# Mutations in a minibinder against a four helix bundle protein

The target is a four helix bundle protein from the Bacteroidota/Chlorobiota group.

Target sequence: MSSYKDLDIYQISLSLFLKTHPFTLKLPKHELYELGNQLRRSSDSVNTNIVEGYGRRSYKNDFIKFLVYSEASCLETISHLEKIKVLYPYLSQESEDLLNNYNLLGGKIHSFKEYVRSKWRC

Starting binder sequence: DEERELLRRVLEEVLDELAASPGSPARFILFYAVAVALIDRLGDDRGEAALERAARGASPEMRSFAARLVETNPELRRIADETVDKLVERAREQ

Co-folded model of the target and the binder:
């Protein structure tokens, strides 16, 4: 593996961020700087924590720490999407689709973290 | 005209976001693609120079990667166009 860009979890989190950002612009204007902003930040953090963890990959425990942060950002993102689904019925299907994809991503990050914990050699 | 001035204001905001984003590859890629879409709509040669200046904080590797994704990824271009439309709509409402 020659770069974090080759990681499935990086590619998936990038793709989901790129879909999430314009999705937040469909929210009512008052949410743009509230729930919309929170969702944009948390979805970016999923990706950014993977990149930062990879940059620290020579130190297994540091790599694991940032993968834990990425998992937490996934859960935060799911929580924001659950709120949007309930509060804004016109967005409920797209919220559900994104939420399901973040659930899948969270599982992949967890699996990769466990691989790092058990197999990663520094 | 009014529409071109609106597009210029939105481009300035996007370039500010791009300049602030080298620590986030995903944000950098998004705002790079959005800036390219805005520049294409404006047709202004000077937009490209402004894009180069705003992207200067990122590594040459990251700049090259973002440019390649814009050239080769139709989904990114579609997302960028959709994002421009929403940003312009919101700016017009201000």
């Amino acid at each position: 593996m020659s770069s974090y860009k080759d990681l499935d979890i990086y590619q998936i989190s990038l793709s989901l961020f790129l879909k999430t950002h314009p999705f937040t612009l469909k929210l009512p204007k008052h949410e743009l700087y509230e729930l919309g902003n929170q969702l944009r930040r948390s979805s970016d953090s999923v990706n950014t924590n993977i990149v930062e963890g990879y940059g620290r990959r020579s130190y297994k425990n540091d790599f694991i720490k940032f993968l834990v942060y990425s998992e937490a950002s996934c859960l935060e993102t799911i929580s924001h999407l659950e709120k949007i689904k309930v509060l804004y019925p016109y967005l409920s299907q797209e919220s559900e689709d994104l939420l399901n994809n973040y659930n899948l991503l969270g599982g992949k990050i967890h699996s990769f973290k466990e691989y790092v914990r058990s197999k990663w050699r520094c | 005209d009014e529409e071109r001035e609106l597009l210029r204001r939105v481009l300035e905001e996007v370039l500010d976001e791009l300049a602030a984003s080298p620590g986030s590859p995903a944000r950098f890629i998004l705002f790079y693609a959005v800036a390219v879409a805005l520049i294409d709509r404006l047709g202004d040669d000077r937009g490209e120079a402004a894009l180069e200046r705003a992207a200067r904080g990122a590594s040459p590797e990251m700049r090259s990667f973002a440019a390649r994704l814009v050239e080769t990824n139709p989904e990114l271009r579609r997302i960028a166009d959709e994002t421009v439309d929403k940003l312009v709509e919101r700016a017009r409402e201000q």

All structures and effects on binding are computed predictions, and none has been measured.

## Trial 1: alanine 26 to proline

Binder Ala26, in helix 2, rests against target Phe17 and Asn47. Introduced into the binder, proline lowers predicted affinity. It keeps both contacts and adds target Leu14, so the contacts do not explain the loss.

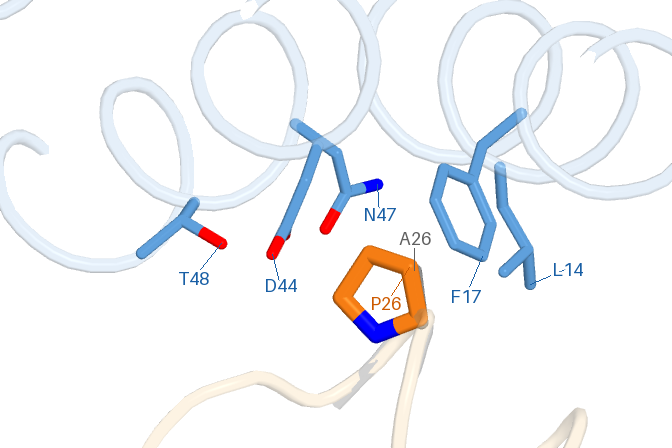
Alanine 26 to proline near target Leu14, Phe17 and Asn47, with the old side chain gray, the new one orange and target residues blue. These views use one predicted model apiece and draw its polar contacts as dashes; the discussion ignores those that don't recur across predictions.

## Trial 2: serine 24 to asparagine

Ser24, in a binder loop, hydrogen-bonds to target Asp44. The prediction for asparagine is much worse binding. No reliable bound arrangement emerges, possibly because the bond to Asp44 requires a side chain as short as serine's.

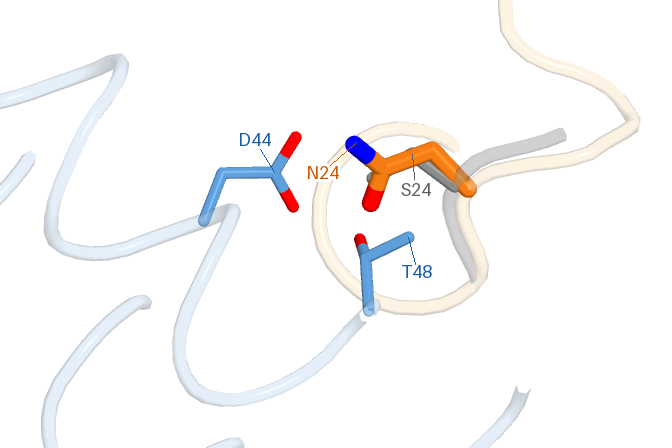
Serine 24 to asparagine, overlaid on the earlier design's pose, with target Asp44 and Thr48.

## Trial 3: arginine 90 to glutamate

Binder Arg90, in helix 5, hydrogen-bonds to the backbone of target Leu25 and Leu27. Carrying glutamate, the binder is severely impaired in predicted binding relative to the current lead. Its placement becomes uncertain, probably because glutamate cannot donate hydrogen bonds to backbone carbonyls as arginine can.

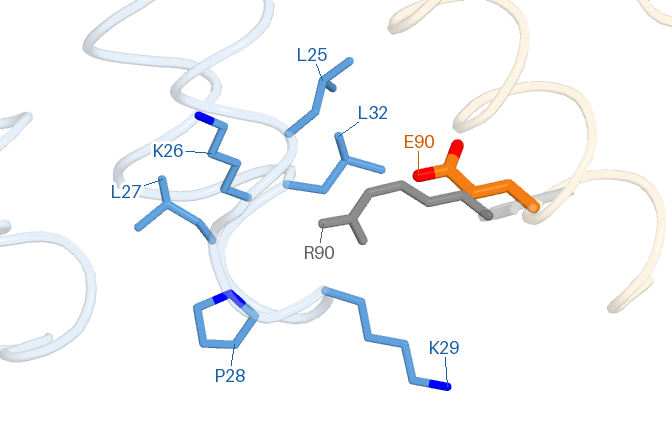
Arginine 90 to glutamate, with target Leu25, Lys26 and Leu27.

## Trial 4: glutamate 93 to isoleucine

Binder Glu93, in helix 5, has no stable contact with the target. Introducing isoleucine compromises computed affinity. Ile93 makes no lasting contact either, and the salt bridge from binder Glu82 to target Lys26 disappears, suggesting an indirect cost.

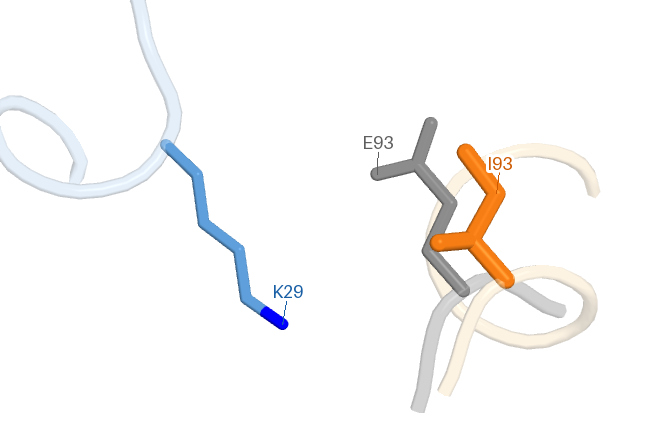
Glutamate 93 to isoleucine, with target Lys29.

## Trial 5: glutamate 75 to alanine

Binder Glu75, in helix 5, only grazes target Lys19. For alanine, the prediction is worse binding. Ala75 has no persistent partner, and binder Glu82 again loses its bridge to target Lys26. Weaker electrostatic attraction may be responsible.

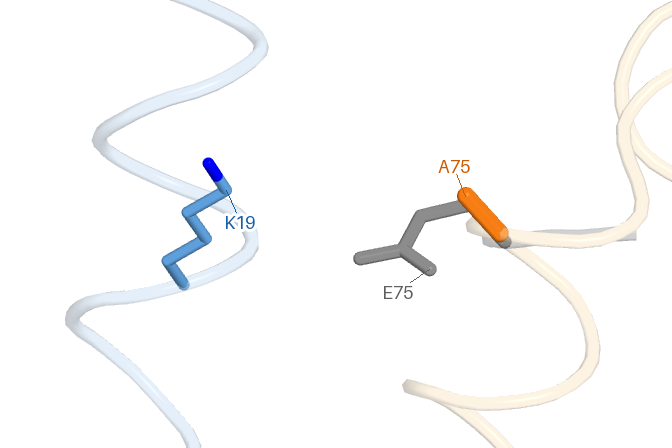
Glutamate 75 to alanine, with target Lys19.

## Trial 6: leucine 30 to isoleucine

Binder Leu30, in helix 2, nestles against target Phe17, Leu18 and His21. With isoleucine, the binder is expected to bind far less well than the current lead. The complex cannot be modelled with confidence. Branching closer to the backbone plausibly gives a poor fit to this patch, despite similar hydrophobicity.

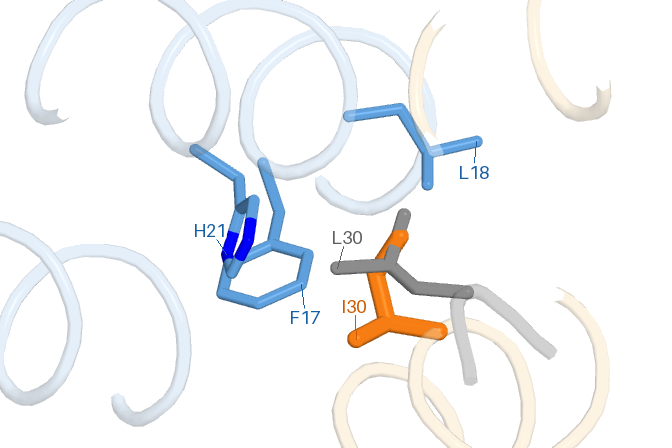
Leucine 30 to isoleucine, with target Phe17, Leu18 and His21.

## Trial 7: proline 25 to tyrosine

Binder Pro25, in helix 2, lies against target Val51. Placed here, tyrosine sharply reduces predicted affinity. No dependable binding geometry is found, and the aromatic ring may be too large for the site.

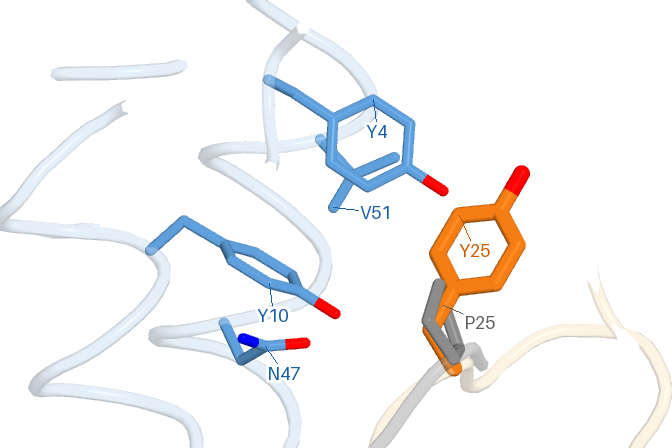
Proline 25 to tyrosine, with target Tyr4, Tyr10 and Val51.

## Trial 8: serine 24 to tyrosine

This mutation replaces the binder loop serine that hydrogen-bonds to target Asp44. The computed verdict is much weaker binding. As with asparagine, the binder has no well-defined placement. Tyrosine retains a hydroxyl, but probably holds it too far from the backbone to stand in for serine.

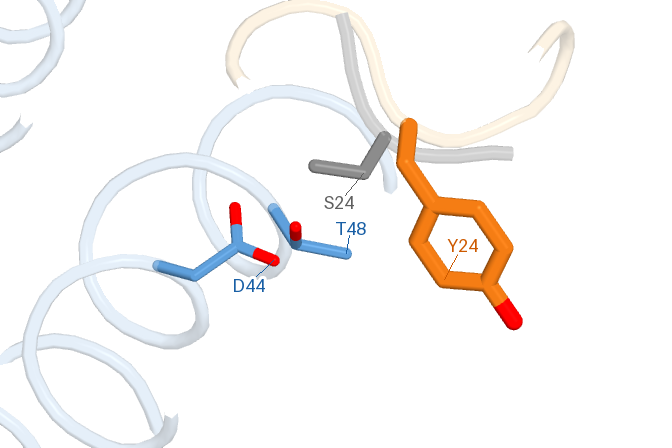
Serine 24 to tyrosine, with target Asp44 and Thr48.

## Trial 9: glutamate 61 to aspartate

Binder Glu61, in helix 4, makes marginal contact with target Lys5. Carrying aspartate, the binder improves in predicted binding over the current lead, still the starting design. Asp61 forms a salt bridge with Lys5, apparently because the shorter side chain positions the same charge better. The mutation is carried forward.

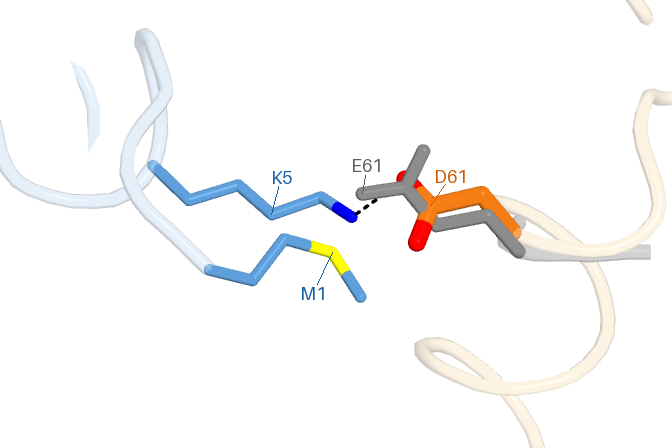
Glutamate 61 to aspartate, with target Met1 and Lys5.

## Trial 10: glutamate 75 to tyrosine

In the current lead, binder Glu75 still just brushes target Lys19. Introducing tyrosine greatly compromises modelled affinity. The complex is too uncertain to assign contacts. Both alanine and tyrosine remove a negative charge that may be useful, and added bulk could compound the loss.

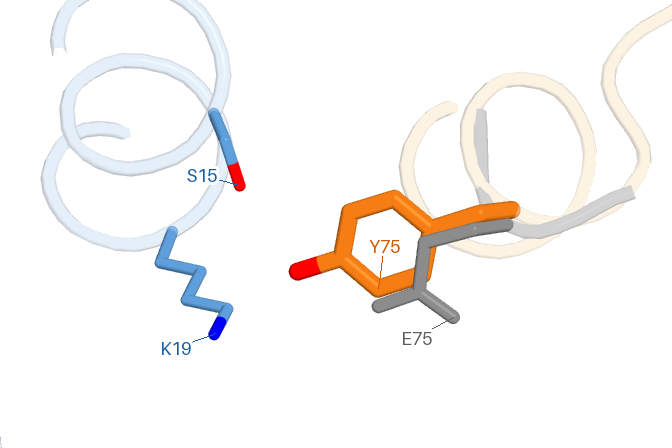
Glutamate 75 to tyrosine, with target Ser15 and Lys19.

## Trial 11: phenylalanine 65 to histidine

Binder Phe65, in helix 4, leans on target Lys5. The prediction for histidine is much better binding. His65 preserves that contact and hydrogen-bonds to target Tyr10, so a ring bearing polar nitrogens seems to suit this partly polar surface. It joins Asp61 in the current lead.

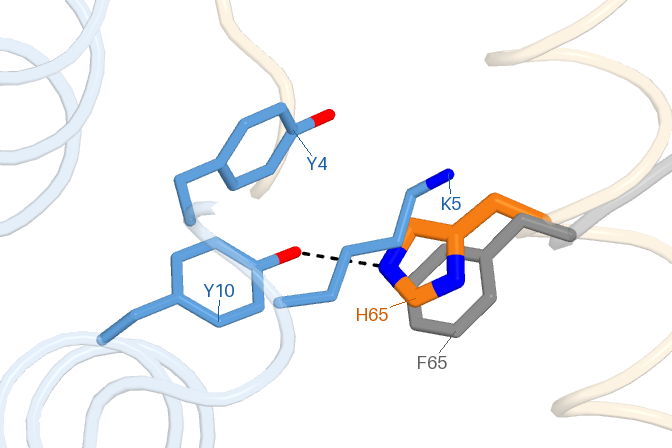
Phenylalanine 65 to histidine, with target Tyr4, Lys5 and Tyr10.

## Trial 12: proline 25 to aspartate

Binder Pro25 contacts target Val51. With aspartate in its place, predicted binding is about level with the current lead. Asp25 instead touches and hydrogen-bonds to target Tyr4 and Tyr10. Meanwhile, binder Ala26 loses target Asn47 and binder His65 loses its bond to Tyr10, so gains and losses may cancel. Proline stays.

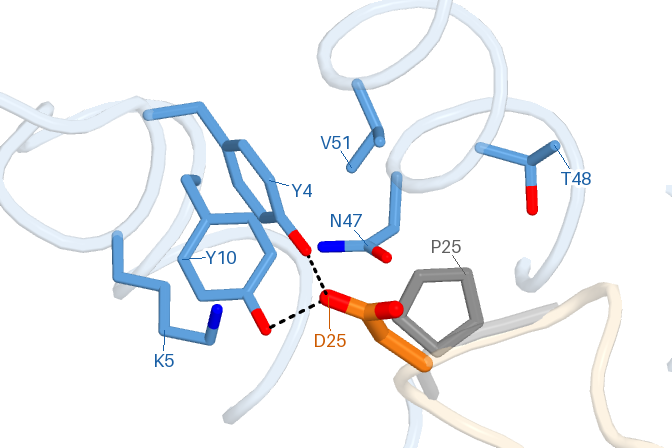
Proline 25 to aspartate, with target Tyr4, Tyr10 and Val51.

## Trial 13: alanine 26 to proline

Binder Ala26, against target Phe17 and Asn47, is mutated again, now with Asp61 and His65 present. This time proline roughly conserves computed affinity. Pro26 keeps both partners and adds target Asp44, while binder Pro25 gains target Thr48. The contrast with trial 1 suggests that the effect depends on the surrounding sequence. Alanine is retained.

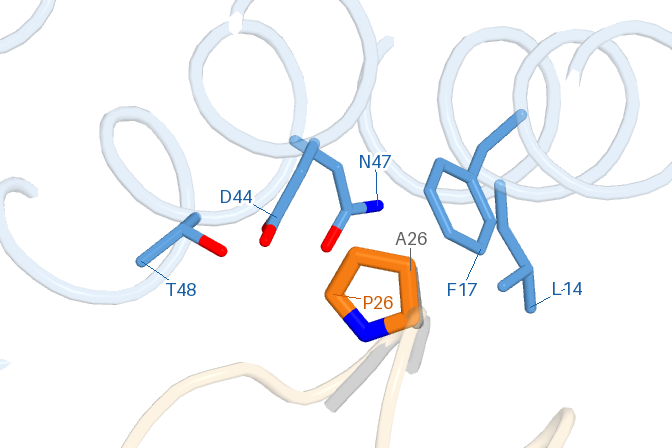
Alanine 26 to proline, with target Phe17, Asp44, Asn47 and Thr48.

## Trial 14: isoleucine 79 to phenylalanine

Binder Ile79, in helix 5, sits against target Leu18 and Pro22. The modelled result for phenylalanine is far worse binding. Phe79 keeps these contacts and reaches target Lys19, but binder Phe31 loses contact with target His21. The larger ring may wedge the surfaces apart.

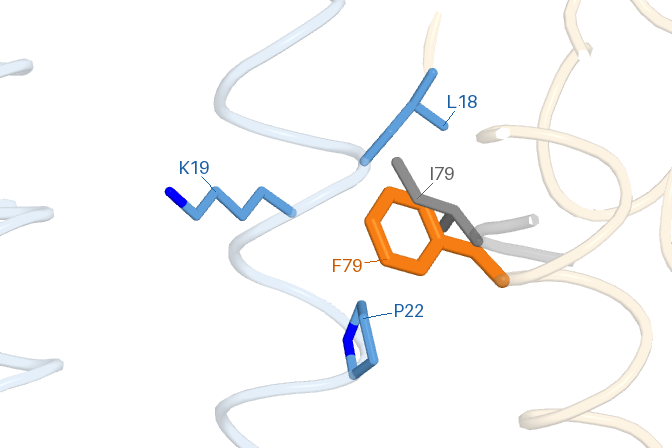
Isoleucine 79 to phenylalanine, with target Leu18, Lys19 and Pro22.

## Trial 15: lysine 86 to leucine

Binder Lys86, in helix 5, touches target Leu25 and Lys26. Carrying leucine, the binder is predicted to bind better than the current lead. Leu86 adds target Pro22 to those contacts, and binder Arg90 now also rests on Leu25. Leucine likely suits this nonpolar patch while removing a positive charge beside Lys26. The mutation is kept.

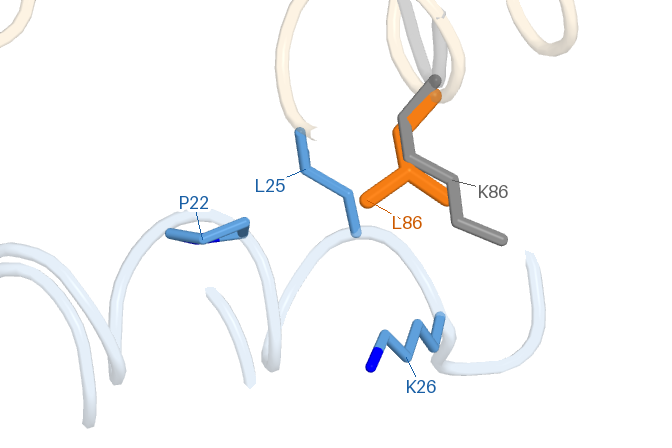
Lysine 86 to leucine, with target Pro22, Leu25 and Lys26.

## Trial 16: leucine 69 to tryptophan

Binder Leu69, in helix 4, scarcely reaches target Leu14. Introducing tryptophan leaves predicted affinity about the same. Trp69 lies against target Leu14 and Leu18, and the contacts do not explain why this brings no benefit. Leucine remains.

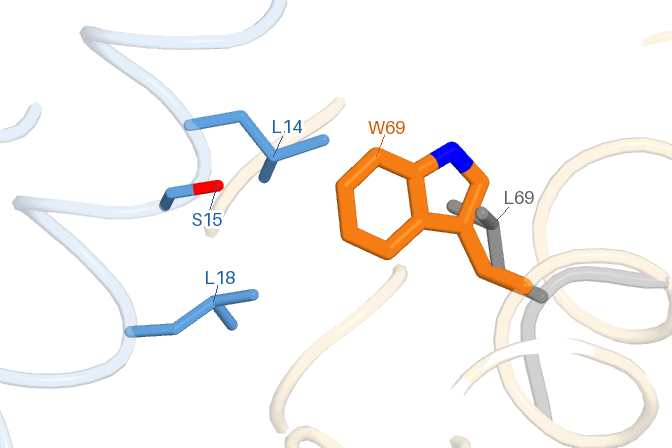
Leucine 69 to tryptophan, with target Leu14, Ser15 and Leu18.

## The design with Asp61, His65 and Leu86

The best design combines glutamate 61 to aspartate, phenylalanine 65 to histidine and lysine 86 to leucine. It is predicted to bind far better than the starting design, with a confidently modelled interface.

Final binder sequence: DEERELLRRVLEEVLDELAASPGSPARFILFYAVAVALIDRLGDDRGEAALERAARGASPDMRSHAARLVETNPELRRIADETVDLLVERAREQ

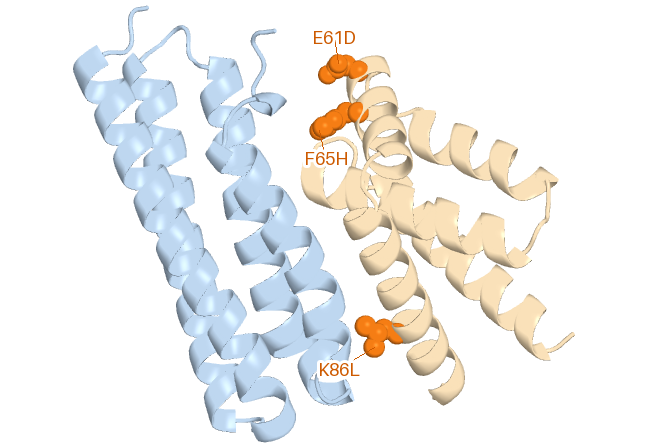
The whole final complex, with the target pale blue, the binder pale orange and the mutated side chains as orange spheres.

## What the target wants from a binder

The predictions favor closely fitted hydrophobic side chains over target Leu14, Phe17, Leu18 and His21. Binder Leu30 and Ile79 serve here, alongside Ala26, Ile29, Phe31 and Leu76. Binder Leu86 and Leu87 extend the nonpolar surface to target Leu25.

Around this center, the favored polar groups have a suitable reach: a small hydroxyl at binder position 24 for target Asp44, a short acid at 61 for target Lys5, a hydrogen-bonding ring at 65 for target Tyr10, and arginine at 90 for the target backbone at Leu25 and Leu27. Binder Glu82 pairs with target Lys26.

The predictions disfavor larger residues at binder position 24, bulky aromatics at 25 and 79, isoleucine at 30 and charge reversal at 90. They also favor keeping Glu75 and Glu93, although these make little or no direct contact. Additional contacts alone, as with proline at 26 or tryptophan at 69, do not ensure better predicted binding.